Fitting an antibody to an acidic, helical surface

A surface that mixes carboxylates with hydrophobic side chains poses a chemical problem: a binder must cover the greasy patches while giving nearby charges a partner or leaving them in water. This site belongs to an XRE family transcriptional regulator from Enterobacterales, possibly a single domain of it. The binder is an antibody Fv. All structures here are computer models, and all binding effects are predicted from them, not measured.

Target: MLKSSEVKLAKIIADLAIFLEFTSEELLDPDAAVEAMEQVAAELQLLDDEERSNLANIFIDLSNEYEGDKSEYVRDLPESLGLI

Starting design: VH: EVQLVESGGGLVQPGGSLRLSCAASGFTRGVISQNWVRQAPGKGLEWVANIYALGGATYYVDSVRGRFTISRDNAKNSLYLQMNSLRAEDTAVYYCARLTVERIGGKRKFKVYWGQGTLVTVSS VL: DIQMTQSPSTLSASVGDRVTITCRASQSVIFLLAWYQQKPRKAPKLLIYKADDLQSGVPSRFSGSGSGTEFTLTISSLQPDDFATYYCQQLYSHPKTFGGGTKVEIK

Residues are numbered sequentially along each chain, not by an antibody scheme. Each trial is compared with the parent, the best design so far.

1. Is the variant with light-chain K50→N and Y92→Q a tighter or a looser binder than the parent? Prediction: much looser. In the parent, K50 in CDR-L2 forms salt bridges with target D76 and E79, and Y92 in CDR-L3 hydrogen-bonds to target N57. Asparagine has no charge to offer the acids, and glutamine lacks tyrosine's rigid ring. Either change could be costly, but the variant cannot be placed reliably and the two effects cannot be separated. Both edits are dropped.

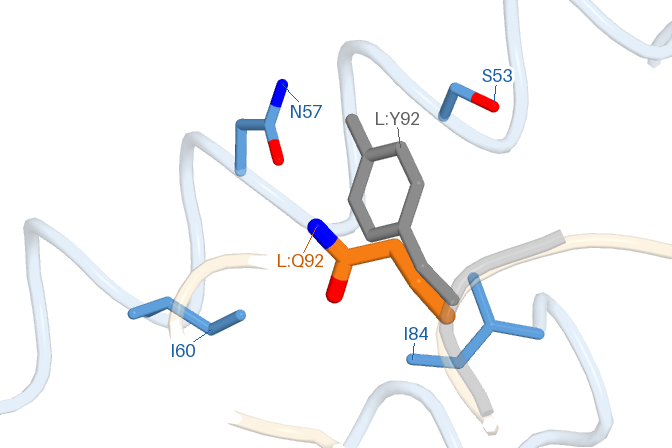
Light-chain Y92→Q, overlaid on the parent's pose near target S53, N57, I60 and I84, with the old side chain gray, the new one orange and target residues blue. Throughout, dashed lines are the polar contacts of just the one model drawn; only those that persist from model to model count as bonds in the text.

2. Does the heavy-chain F110→Y variant bind less well than the parent? Prediction: yes, plainly less well. F110 in CDR-H3 rests against target D76. Tyrosine adds only a hydroxyl, yet the model no longer settles on a dependable pose. The hydroxyl may lack room or be buried without a well-placed partner. F110 stays.

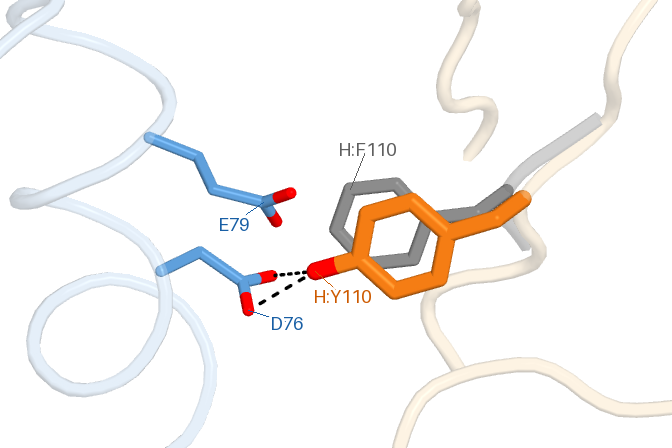
Heavy-chain F110→Y beside target D76 and E79.

3. How does the variant with heavy-chain G55→R and light-chain K50→R bind compared with the parent? Prediction: far more weakly. G55 in CDR-H2 makes a backbone hydrogen bond to target E38, while K50 pairs with target D76 and E79. Arginine might crowd the close backbone approach at 55, or its broad tip might fit the acid pair poorly at 50. With no trustworthy pose to distinguish these ideas, the parent stands.

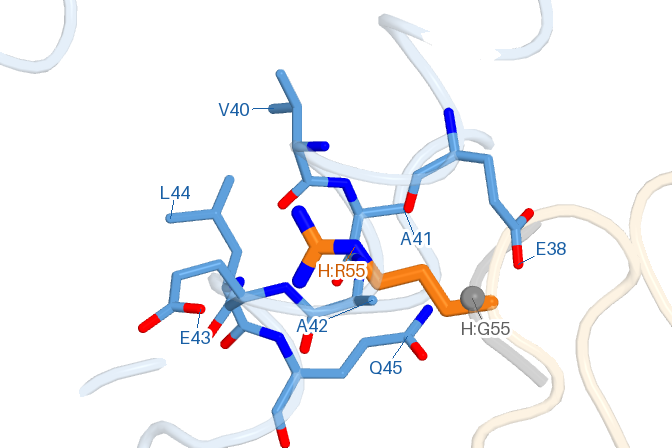
Heavy-chain G55→R, overlaid on the parent's pose near target E38, A41, A42 and Q45.

4. True or false: heavy-chain R103→Y favors binding relative to the parent. Prediction: true, and plainly so. R103 in CDR-H3 forms a salt bridge with target D69, whereas the tyrosine only grazes target E21. Heavy-chain R108 also stops packing against target D76, though it keeps that salt bridge and now pairs with target E21 too. These contacts do not clearly explain the gain, but an exposed salt bridge can be worth little because water solvates both partners well. This variant becomes the parent.

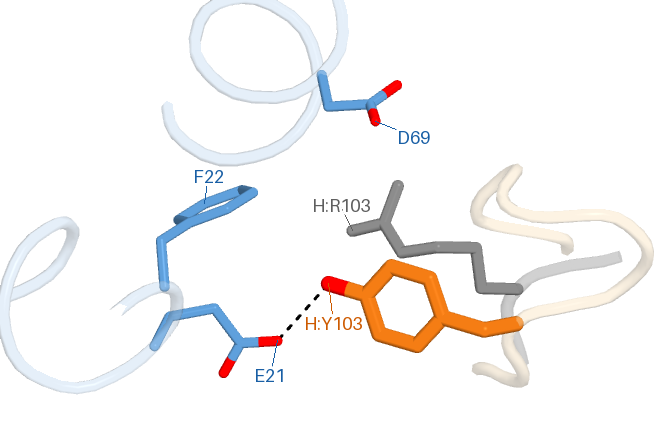
Heavy-chain R103→Y with target E21, F22 and D69.

5. Could light-chain L32→F weaken the interaction with the target? Prediction: yes, it likely weakens it greatly. L32 in CDR-L1 packs against target I84, a natural pairing of aliphatic side chains. Phenylalanine is also hydrophobic, but larger and flatter, and may not settle into this parent's interface. The variant's placement is too uncertain to show a cause. The edit is not kept.

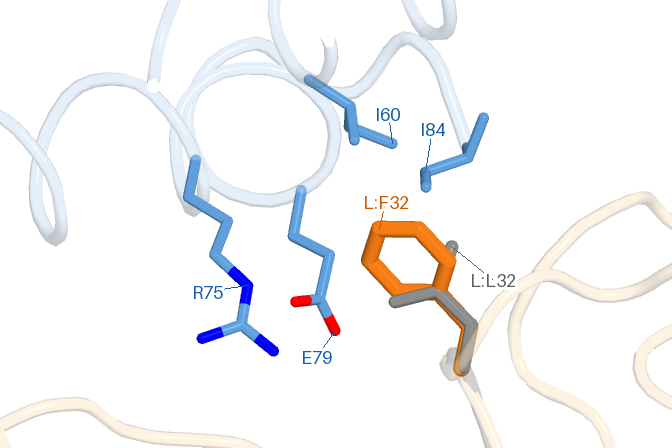
Light-chain L32→F, overlaid on the parent's pose near target I60, R75, E79 and I84.

6. How does binding shift, if at all, with heavy-chain R108→F and light-chain I30→A? Prediction: sharply downward. R108 in CDR-H3 forms salt bridges with target E21 and D76 and lies against target Y73. I30 in CDR-L1 only brushes target N57 and I60. Removing the charge between the acids seems the likelier cause, although the edits come together and yield no convincing complex. Neither is retained.

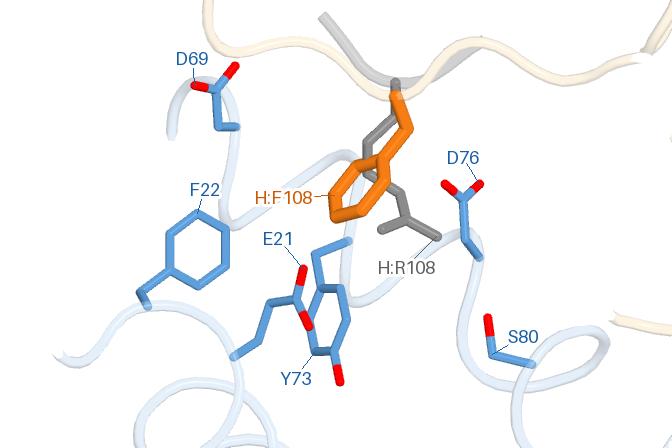
Heavy-chain R108→F, overlaid on the parent's pose near target E21, Y73 and D76.

7. Is the heavy-chain G56→W variant a tighter or a looser binder than the parent? Prediction: looser by a wide margin. G56 makes only glancing contact with target Q45, but its CDR-H2 neighbors hydrogen-bond to the target through their backbones. Glycine permits turns that other residues resist, so tryptophan may distort the loop or simply crowd it. No reliable pose emerges, and G56 stays.

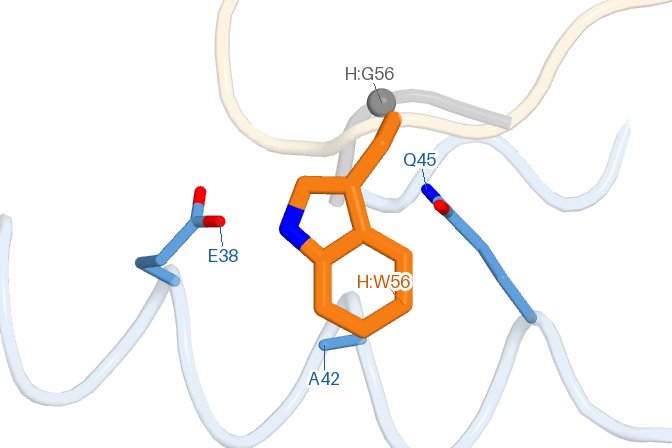
Heavy-chain G56→W, overlaid on the parent's pose near target E38, A42 and Q45.

8. Does the heavy-chain Q34→E variant bind less well than the parent? Prediction: yes, far less well. Q34 in CDR-H1 has no lasting contact with the target, and the variant's binding mode is unresolved, so contacts offer no explanation. Glutamate has nearly the same shape, which suggests that a charge here may disturb the antibody's own loop support. The parent is unchanged.

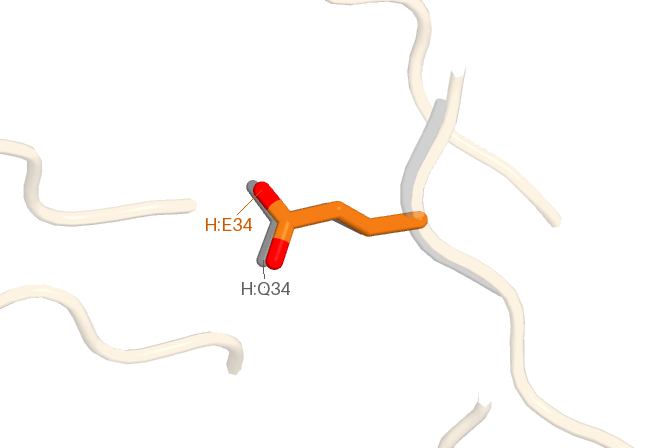
Heavy-chain Q34→E, overlaid on the parent's pose, with no target residue close enough to draw.

9. How does the light-chain Y92→R variant bind compared with the parent? Prediction: much more weakly. In this parent, Y92 hydrogen-bonds to target S53 and N57, both neutral. Arginine can donate hydrogen bonds too, but brings a charge and a flexible chain, and the model cannot position the variant with confidence. Tyrosine may suit this spot because its ring holds the hydroxyl in place. Y92 remains.

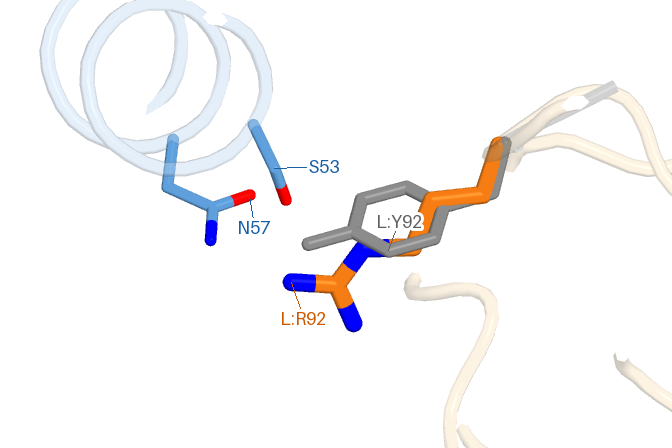
Light-chain Y92→R, overlaid on the parent's pose beside target S53 and N57.

10. True or false: heavy-chain G55→L with light-chain F31→W favors binding relative to the parent. Prediction: false; the pair strongly disfavors it. G55 bonds through its backbone to target E38, and F31 in CDR-L1 lies against target I60 and R75. Both edits add bulk where the parent already meets the target, so either could overfill the space. The resulting pose is uncertain, and both are discarded.

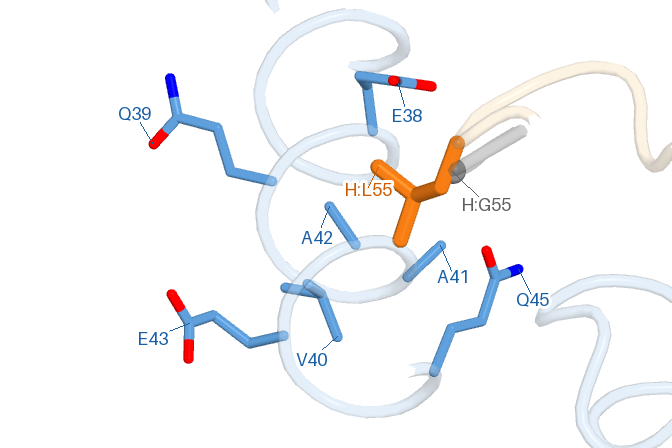
Heavy-chain G55→L, overlaid on the parent's pose near target E38, A41, A42 and Q45.

11. Could heavy-chain L54→Y with heavy-chain F110→L weaken the interaction? Prediction: yes, probably severely. L54 in CDR-H2 makes a backbone hydrogen bond to target Q45, and F110 covers target D76. A larger side chain at 54 might displace that backbone, while leucine at 110 gives up the flat ring. No credible arrangement is found to test either inference, and the parent stands.

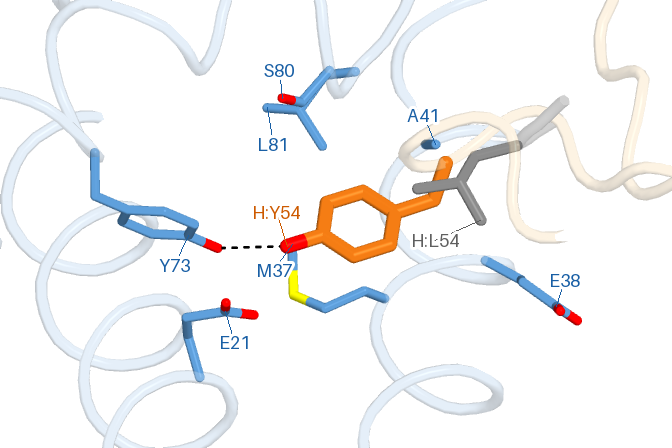
Heavy-chain L54→Y near target M37, E38, A41, Y73 and S80.

12. How does binding shift, if at all, with heavy-chain I32→L and light-chain L32→I? Prediction: steeply downward. Heavy-chain I32 in CDR-H1 leans on target E79, and light-chain L32 on target I84. These swaps preserve size and hydrophobicity and only move a branch point, yet the complex becomes poorly defined. Shape may therefore matter at one or both positions. Neither edit is kept.

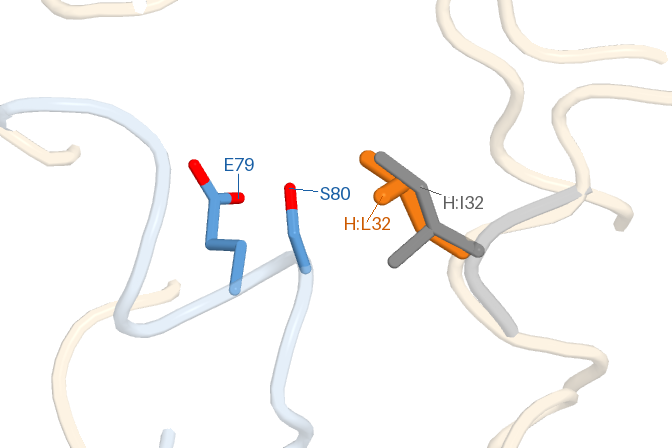
Heavy-chain I32→L, overlaid on the parent's pose beside target E79 and S80.

13. Is the variant with heavy-chain A57→L and light-chain Y92→R a tighter or a looser binder than the parent? Prediction: far looser. A57 in CDR-H2 nestles against target Q45 and hydrogen-bonds to it through the backbone, while Y92 bonds to target S53 and N57. The variant has no dependable pose. Because Y92→R alone is predicted to be very damaging, this says little about leucine at 57 except that it offers no rescue. Both edits are dropped.

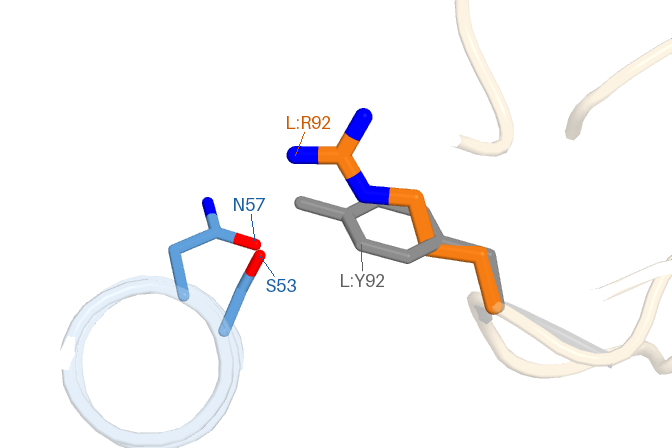
Light-chain Y92→R from this paired edit, overlaid on the parent's pose beside target S53 and N57.

14. Does the variant with heavy-chain G55→Q and heavy-chain Y103→W bind less well than the parent? Prediction: yes, much less well. The parent's G55 backbone bonds to target E38, and Y103 lightly touches target E21, but the variant's contacts cannot be established. Charged, hydrophobic and neutral polar replacements for G55 have now all fared badly, which suggests little room for a side chain. Each comes with a second edit, however, and here the bulkier tryptophan could be responsible. The parent stays.

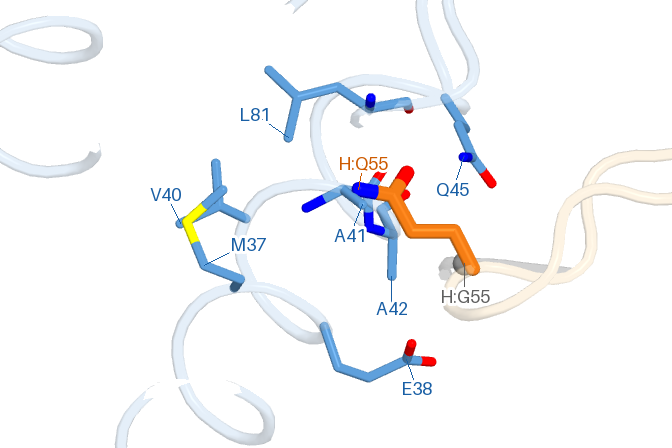
Heavy-chain G55→Q, overlaid on the parent's pose near target M37, E38, A41 and Q45.

15. How does the variant with heavy-chain S33→T and heavy-chain V112→E bind compared with the parent? Prediction: plainly more tightly. Neither position 33 in CDR-H1 nor 112 in CDR-H3 makes steady contact with the target, before or after. Elsewhere, heavy-chain K107 loses a salt bridge to target E72. The contacts do not account for the gain, which may come from either edit adjusting how the loops sit. Both pass into the new parent.

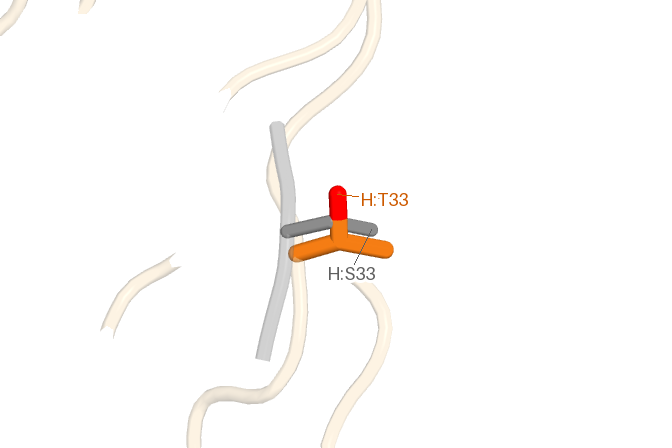
Heavy-chain S33→T, with no target residue near enough to draw.

16. True or false: heavy-chain G106→D with light-chain L32→F favors binding relative to the parent. Prediction: true, with a clear gain. Position 106 in CDR-H3 just skims target D69 as either glycine or aspartate. Where L32 packs against target I84 alone, F32 also reaches target I60 and E79, plausibly filling the space better. Yet L32→F on its own fares very badly in trial 5. Its value may depend on G106→D or on the edits from trial 15, so it cannot take sole credit. Both edits are carried forward.

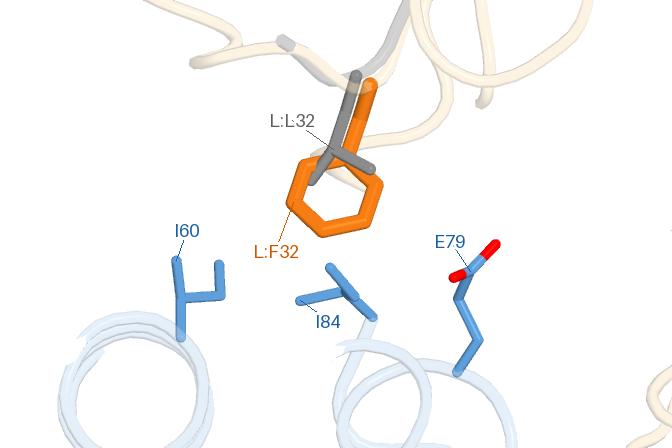
Light-chain L32→F with target I60, E79 and I84.

The design from trial 16 is the best overall. It carries heavy-chain S33→T, R103→Y, G106→D and V112→E, plus light-chain L32→F. It is predicted to bind far better than the starting design, with moderate confidence in the modelled interface.

Final design: VH: EVQLVESGGGLVQPGGSLRLSCAASGFTRGVITQNWVRQAPGKGLEWVANIYALGGATYYVDSVRGRFTISRDNAKNSLYLQMNSLRAEDTAVYYCARLTVEYIGDKRKFKEYWGQGTLVTVSS VL: DIQMTQSPSTLSASVGDRVTITCRASQSVIFFLAWYQQKPRKAPKLLIYKADDLQSGVPSRFSGSGSGTEFTLTISSLQPDDFATYYCQQLYSHPKTFGGGTKVEIK

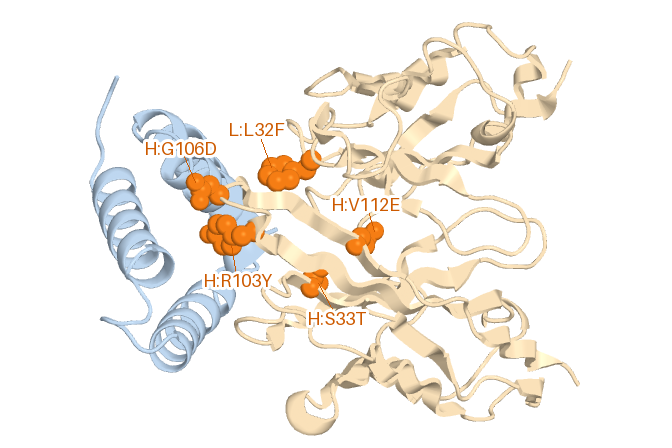
The final complex, with the target pale blue, the binder pale orange and side chains that differ from the start as orange spheres.

For this target, the predictions favor positive charge at particular places: light-chain K50 against target D76 and E79, and heavy-chain R108 against target E21 and D76. At heavy-chain 103 they prefer tyrosine to arginine, and in the final model its hydrogen bond goes to target E21. Light-chain Y49 and heavy-chain Y59 likewise combine packing with hydrogen bonds, to target E79 and R52 respectively. Heavy-chain Y52 lies on target G82 and bonds to the backbone of target I84.

The favored hydrophobic contacts are heavy-chain I32 on target E79, heavy-chain F110 on target D76, and light-chain F31 on target I60 and R75. Light-chain F32 spans target I60, E79 and I84, but is favored only in the company of the other retained edits. Along target E38 and Q45, the models favor a compact CDR-H2, with heavy-chain L54, G55, G56 and A57 left intact so that the backbone can make hydrogen bonds.

The predictions argue against added bulk in that loop, a hydroxyl on heavy-chain F110, glutamate at heavy-chain 34 and arginine at light-chain 92, although Y92 is not among the final model's main contacts. They do not favor simply making the antibody more positive: the best design loses an arginine and gains acidic residues away from the main contacts.